Side-chain swaps in a minibinder against cob(I)yrinic acid a,c-diamide adenosyltransferase

Target, cob(I)yrinic acid a,c-diamide adenosyltransferase: MKNGLTHIYCGDGKGKTTAATGLAVRAAGSGMKVLFSRFLKNEDSGELKILDAVEGITVLHMDKSFGFFNTLSDAEKAEAQETYARLWDTVCEKALSGEYDMLVVDEFMAAYHYGLIDHAKSLAFLEKKPKELEVVLTGRNPDEKLIGLADYVSEIRKIKHPFDREIQARRGIEY

Starting binder: QRPLTEALFRALEKMAAELSDNERRQMARHLVRMTEAAERGETDEAARREFLRAVGLPGDIVFTLAELQALSLMVFRFMS

Backbone model:
């Protein structure tokens, strides 16, 4: 069994989640068992149902949406922090079980930035992860410590954008 | 001239830099709903309230269709 590596898909361009999803499907197609978890899940995301139907992919997400994090009261933020801490603990427990070859954590960086994923706990997990486990993280602006722990850091850049032609966002593509 | 629209653009640009990709998509959904309602001569009160709360603006602000179209492009610029 070869050593699993850690990937970060970051950048301001479109494609971070799409890249991680594609890698998960490729891995499952090769006979790997994938745990796919999304933090800050939106309620109308139909692609997670499709992913969960793929043989070799297990999808894990929260039951509750908290909306826009920066608009929450202190009490609501505390509830969100507790709820996401339980999700993170479940993710780590499953990742350490030996059942999975790959862990994908979508929107990891936003959850990390908001303090919904504990910095010390997540950094310790990445440093001491099972040797064989591939880890894939997505999101904007990974901090220096996260970059230092990764083996791949792939930045999707916004080279050209439909805004320059005044083309509006489209359901199913941009949102 | 549209000074309010430009001030709002600057506020959205600054705020959008801190939003998650999921939150950016939610912002776009609110603006699409508001715009569609305005095209019918209606107001989507839920979408309007959620948008105003998210950007930290007073809840009594009402946008014209032209303003909503401009805002939608601005949010789209920062979403992806």
């Amino acid at each position: 069994m070869k050593n699993g590596l850690t990937h970060i898909y970051c950048g301001d361009g479109k494609g971070k989640t799409t890249a991680a999803t594609g890698l998960a499907v490729r891995a499952a197609g090769s006979g790997m068992k994938v745990l796919f978890s999304r933090f800050l899940k939106n309620e109308d995301s139909g692609e997670l149902k499709i992913l969960d139907a793929v043989e070799g992919i297990t999808v894990l997400h929260m039951d509750k949406s908290f909306g826009f994090f920066n608009t929450l009261s202190d009490a609501e933020k505390a509830e969100a922090q507790e709820t996401y801490a339980r999700l993170w603990d479940t993710v780590c427990e499953k990742a350490l079980s030996g059942e999975y070859d790959m862990l994908v954590v979508d929107e990891f960086m936003a959850a990390y930035h908001y303090g919904l994923i504990d910095h010390a706990k997540s950094l310790a997990f990445l440093e001491k992860k099972p040797k064989e486990l591939e880890v894939v993280l997505t999101g904007r602006n990974p901090d220096e410590k996260l970059i230092g722990l990764a083996d791949y850091v792939s930045e999707i850049r916004k080279i050209k954008h439909p805004f320059d032609r005044e083309i509006q966002a489209r359901r199913g593509i941009e949102y | 001239q549209r000074p309010l629209t430009e001030a709002l653009f600057r506020a959205l640009e600054k705020m959008a830099a801190e939003l998650s990709d999921n939150e950016r998509r939610q912002m776009a959904r609110h603006l699409v709903r508001m715009t569609e309602a305005a095209e019918r001569g209606e107001t989507d009160e839920a979408a309007r309230r959620e948008f105003l709360r998210a950007v930290g603006l007073p809840g009594d602000i009402v946008f014209t269709l032209a303003e909503l179209q401009a805002l939608s492009l601005m949010v789209f610029r920062f979403m992806s």

All structures and outcomes here were predicted by computation, and none was checked by experiment.

1. R29D replaced an arginine in binder helix 2 that formed a salt bridge with target Asp44 and a hydrogen bond to the Tyr175 backbone. The swap likely left complex formation about the same and was not kept. Asp29 paired with target Arg171 instead but sat near Glu43, so gains and losses may have cancelled.

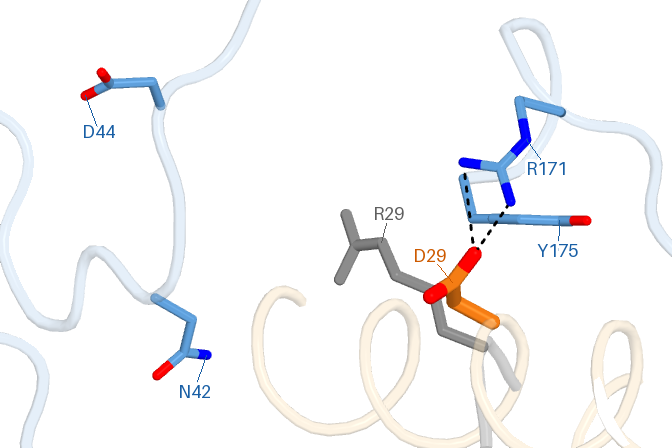
R29D, with the old side chain in gray, the new one in orange, and target Asn42, Asp44, Arg171 and Tyr175 in blue. The close-ups each come from a single predicted structure, whose polar contacts are dashed; only those that persist from model to model count as bonds in the text.

2. R53L changed a binder helix 3 residue that only grazed target Thr71. Binding was expected to stay level with the working design, so Arg53 remained. Leucine rested against that threonine while binder Arg29 lost its hydrogen bond, apparently an even trade.

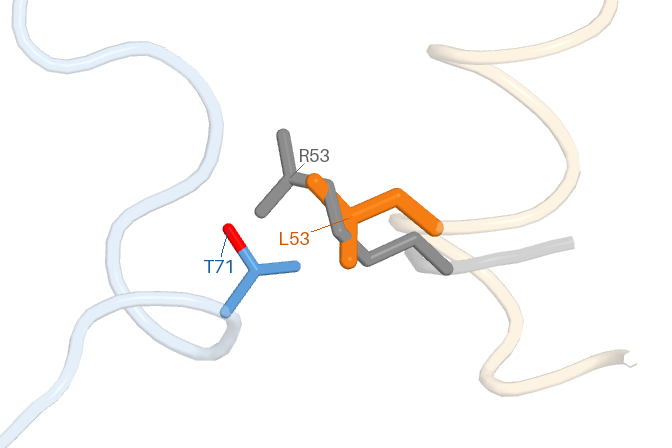
R53L beside target Thr71.

3. R29S again removed the binder arginine that held target Asp44 and Tyr175. The predicted effect on binding was favorable, and this became the working design. Ser29 still touched target Tyr175, while binder Met15, Ala54 and Val55 gained contacts around target Phe68 and Thr71. A side chain both small and uncharged may have let the binder settle closer there.

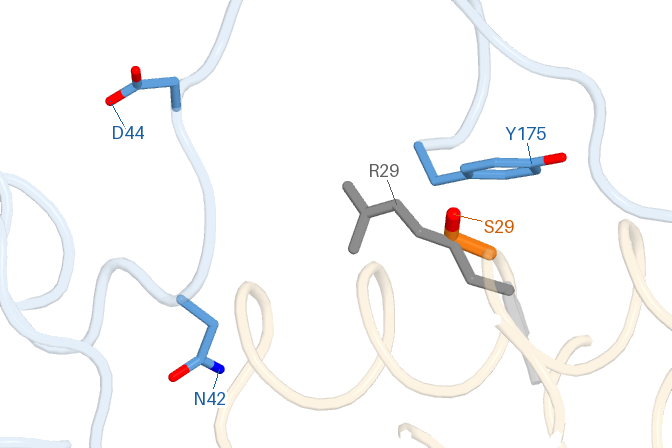
R29S with target Asn42, Asp44 and Tyr175.

4. R77H altered a binder helix 4 residue that lay against target Phe163 and hydrogen-bonded to Lys158 through its backbone. Binding was likely to be poorer, and the swap was dropped. Histidine kept the packing but not the bond, and the contacts gained in step 3 disappeared, suggesting a shift in the binder's seating.

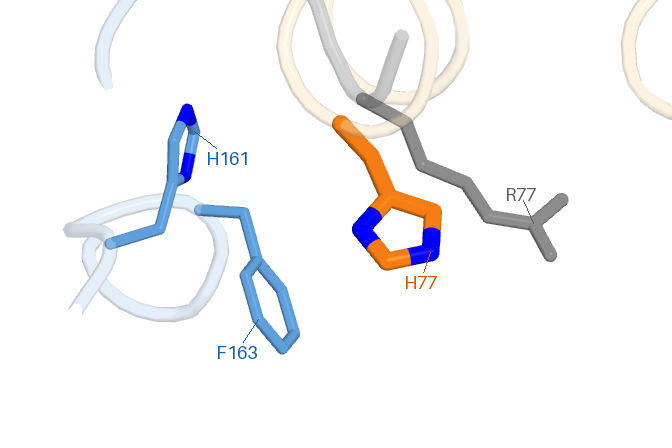
R77H near target His161 and Phe163.

5. F76I replaced the binder ring nestled among target His161, Pro162, Phe163, Ile167, Gln168, Ala169 and Glu174. The modelled hold on the target loosened, so Phe76 stayed. Isoleucine reached only the last two of those residues, probably because a shorter, branched side chain could not fill the pocket.

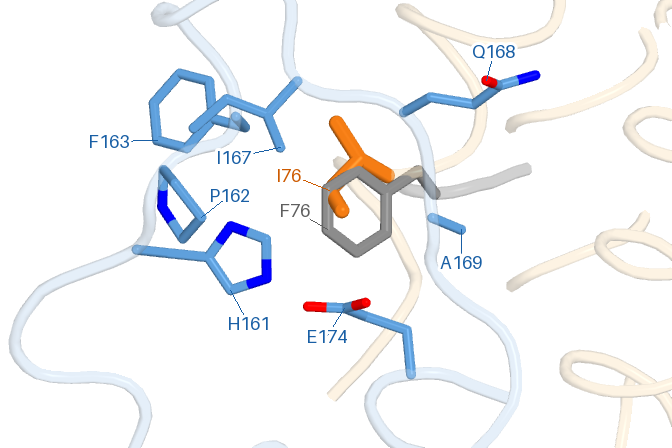
F76I among target His161, Phe163, Ala169 and Glu174.

6. E18Y+A54V changed binder Glu18, which skimmed target Asn70 and Tyr114, and binder Ala54, which touched target Phe68 and Thr71. For binding, the pair was predicted to be detrimental and was discarded. The variant could not be placed reliably on the target, so no contacts explained the result and neither swap could be blamed alone.

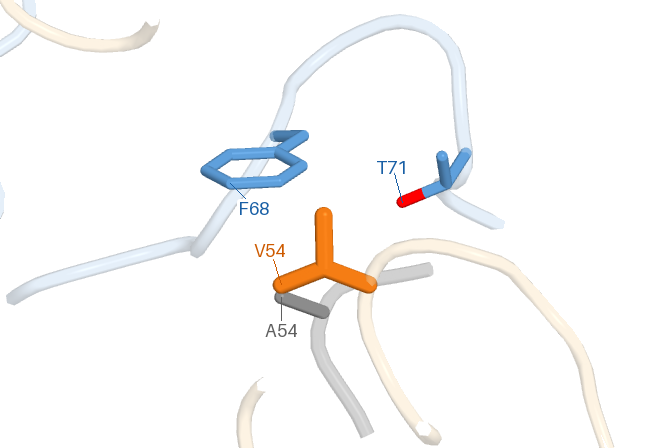
A54V laid onto the earlier design's pose, with target Phe68 and Thr71.

7. T35S trimmed a binder helix 2 residue in marginal contact with target Gln168. It likely disfavored complex formation and was not kept. Serine found no lasting partner, and the contacts gained in step 3 were lost again, although others appeared. Why one methyl group mattered was unclear.

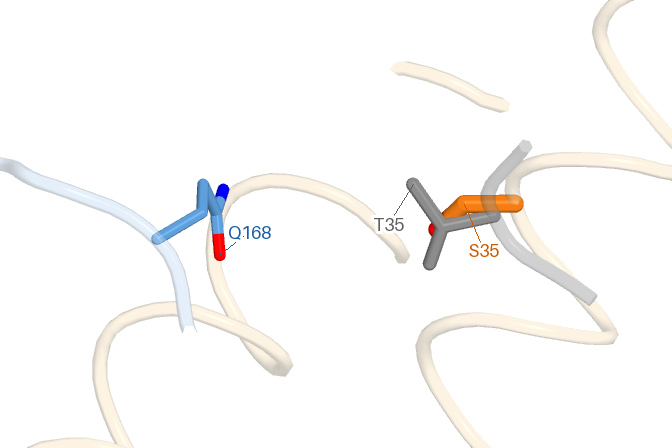
T35S beside target Gln168.

8. D21K reversed the charge of a binder helix 2 aspartate that formed salt bridges with target Lys16 and Arg140 and a backbone hydrogen bond to Glu107. Binding was expected to fall sharply relative to the working design, which kept Asp21. No dependable complex emerged, plausibly because lysine faced two positive side chains where an acid had paired with both.

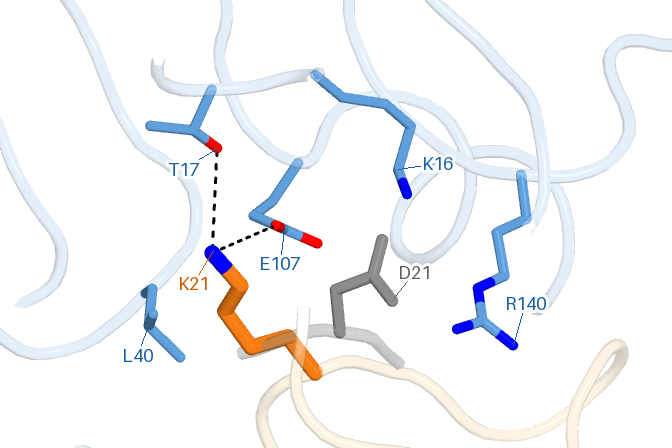
D21K with target Lys16, Glu107 and Arg140.

9. E23R replaced a binder glutamate that lay against target Phe68 and Tyr114 and hydrogen-bonded to that tyrosine and the Phe69 backbone. The computed effect on binding was detrimental, so Glu23 stayed. Arginine touched target Leu40 and Phe68 and bonded to the Phe66 backbone. As a hydrogen-bond donor, it probably could not stand in for the accepting carboxylate.

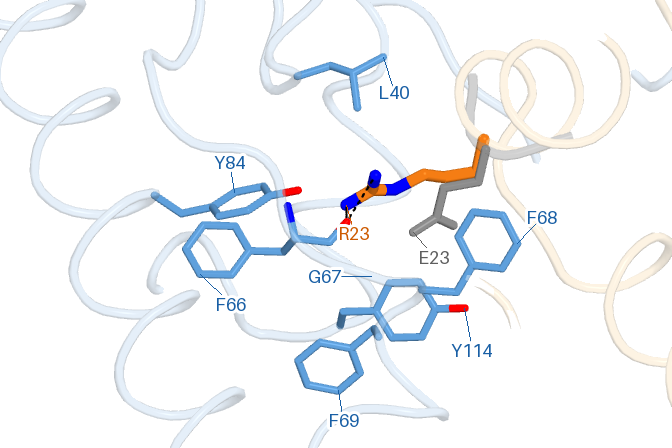
E23R among target Leu40, Phe66, Phe68, Phe69 and Tyr114.

10. Q26D changed a binder helix 2 glutamine resting on target Asn42 and Phe68. Binding was likely to be far better, and the swap joined R29S in the working design. Asp26 kept both contacts and added a salt bridge to target Lys41 and hydrogen bonds to the Asn42 and Glu43 backbone. Binder Asn22 also traded its bond to target Leu40 for one to Asp106. A short carboxylate seemed to suit this loop well enough to outweigh the nearby charge of target Glu43.

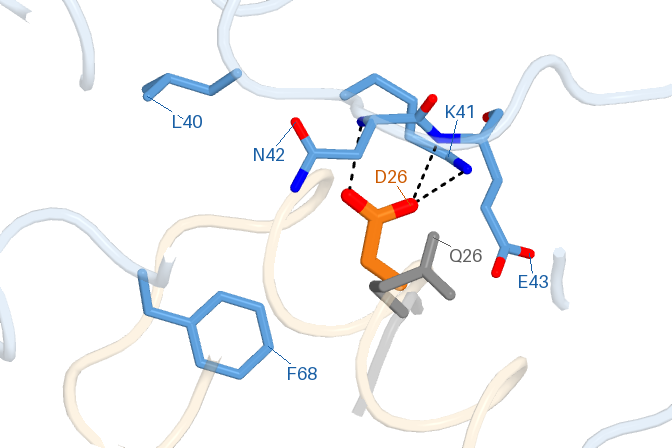
Q26D with target Lys41, Asn42, Glu43 and Phe68.

11. A54W enlarged the binder alanine that sat against target Phe68 and made backbone hydrogen bonds to it and Thr71. The predicted hold loosened greatly, and the swap was rejected. Tryptophan reached target Gly67 but lost the Thr71 bond, and binder Glu23 lost its contacts with target Phe68 and Phe69. The bulky ring probably pried this patch apart.

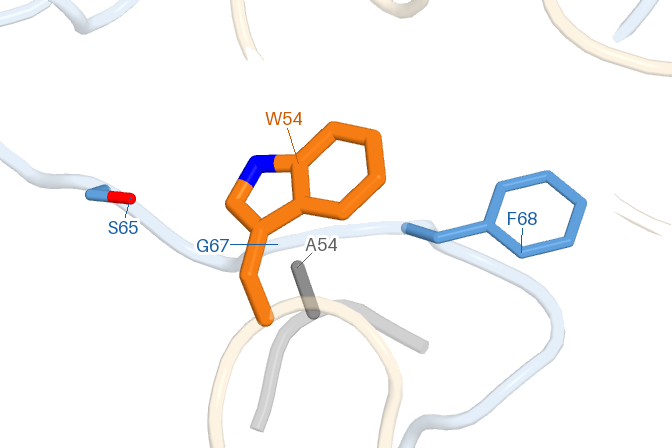
A54W near target Ser65, Gly67 and Phe68.

12. F76W put a larger ring where binder Phe76 occupied the pocket around target His161 and Phe163. For binding, the swap was computed to be detrimental and was dropped. Tryptophan retained every target partner except Glu174. Together with step 5, this suggested a pocket best matched to phenylalanine's size and shape.

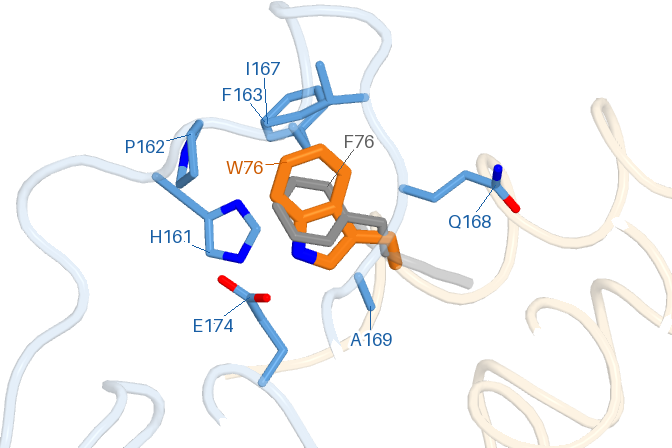
F76W among target His161, Phe163, Ile167 and Glu174.

13. M79T changed a residue in the binder's tail that leaned on target Glu174 and bonded to His161 through its backbone. It likely disfavored complex formation, so Met79 stayed. Threonine kept both interactions, leaving no local explanation, although binder Ala54 lost its backbone bond with target Phe68.

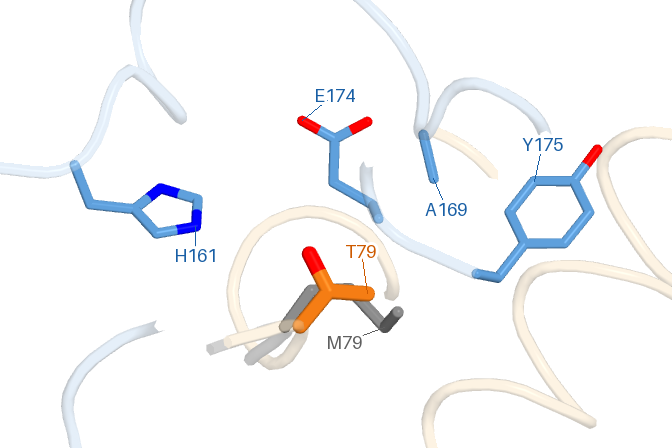
M79T with target His161 and Glu174.

14. A54I placed a branched side chain where binder Ala54 met target Phe68 and Thr71. Binding was expected to decrease, and the working design kept alanine. Like tryptophan, isoleucine touched target Gly67 and Phe68 but gave up the Thr71 bond, again suggesting that space was tight.

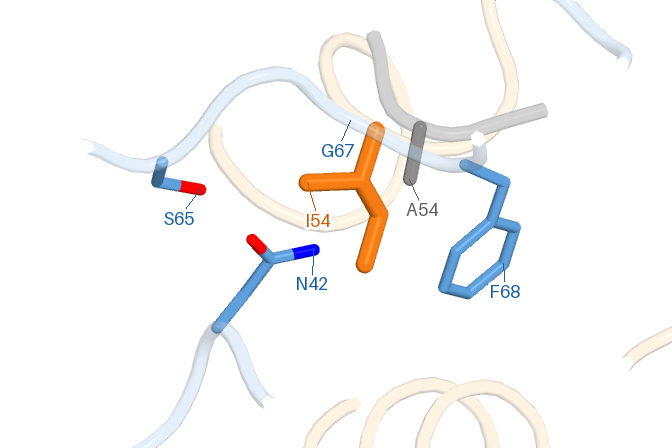
A54I near target Gly67 and Phe68.

15. V32A shortened a binder helix 2 valine that touched target Gln168 and Tyr175. The predicted effect on binding was roughly neutral, and the swap was not carried forward. Alanine kept only the tyrosine, which binder Ala28 now also reached, so the valine's bulk appeared dispensable.

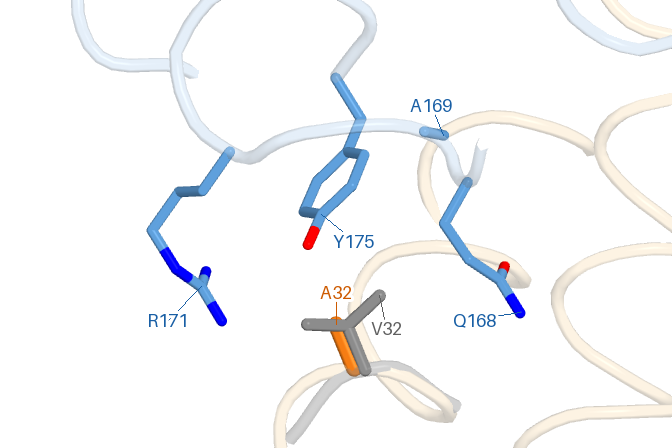
V32A with target Gln168 and Tyr175.

16. S20N+H30R changed binder Ser20, a loop residue against target Glu107, and binder His30, which hydrogen-bonded to target Glu43. Binding was likely to be far poorer, and both were dropped. Asn20 spread onto target Leu40 and Ala110, Arg30 lost target Glu43, and binder Asn22 and Glu23 lost contacts gained in step 10. Crowding at position 20 or the missing bond at 30 could have been responsible, but neither was tested alone.

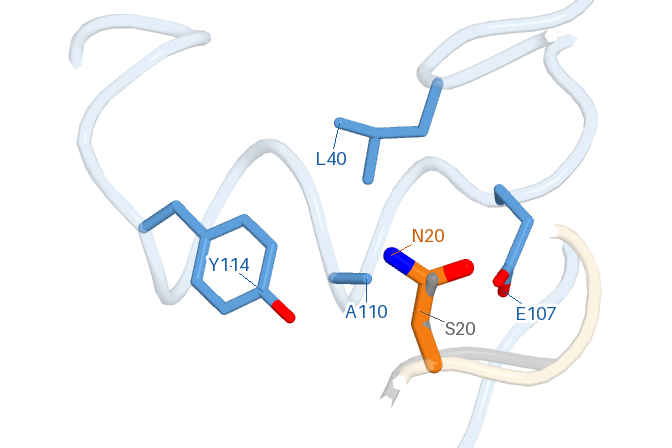
S20N among target Leu40, Glu107, Ala110 and Tyr114.

17. H30Y+V32G replaced the binder histidine bonded to target Glu43 and the valine against target Gln168 and Tyr175. The modelled hold tightened, and both entered the working design. Tyr30 hydrogen-bonded to target Asn42 while lying on Glu43, and Gly32 only brushed target Arg171 and Tyr175. Binder Ala28 and Ser29 gained contacts nearby. The new bond, a closer approach of helix 2, or both may have helped.

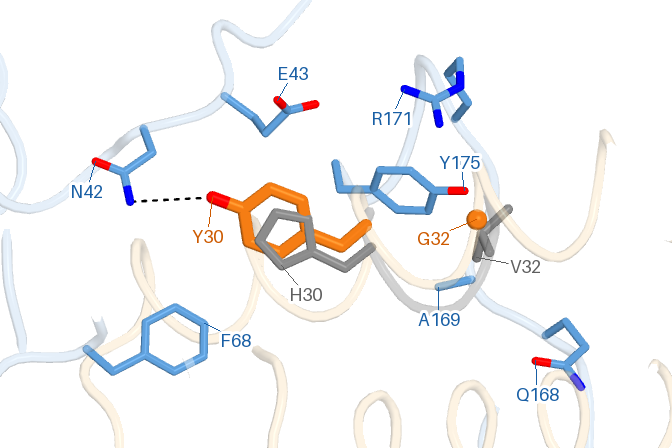
H30Y+V32G with target Asn42, Glu43, Arg171 and Tyr175.

The best design overall carried Q26D+R29S+H30Y+V32G. It was predicted to bind far better than the start, with a confidently modelled interface.

Final binder: QRPLTEALFRALEKMAAELSDNERRDMASYLGRMTEAAERGETDEAARREFLRAVGLPGDIVFTLAELQALSLMVFRFMS

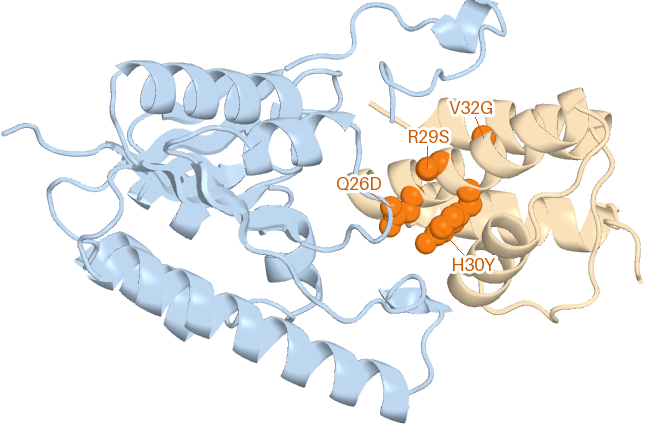
The final complex, with the target in pale blue, the binder in pale orange, and side chains that differ from the start as orange spheres.

Overall, the predictions favored three acids on binder helix 2: Asp21 for target Lys16 and Arg140, Glu23 for target Tyr114 and the Phe69 backbone, and Asp26 for the target loop from Lys41 to Glu43. Further along that helix, they preferred a small, neutral Ser29 against target Tyr175, and Tyr30 with Gly32, a pair supported only in combination. The other binder helices called for a close fit, with a small Ala54 beside target Phe68 and with Phe76 in the pocket around target His161 and Phe163.

The changes to avoid in the binder were positive charge at 21 or 23, bulk at 54, isoleucine or tryptophan at 76, and S20N+H30R. The predictions also favored keeping binder Thr35, Arg77 and Met79, though each faced only one alternative and the reasons were less clear.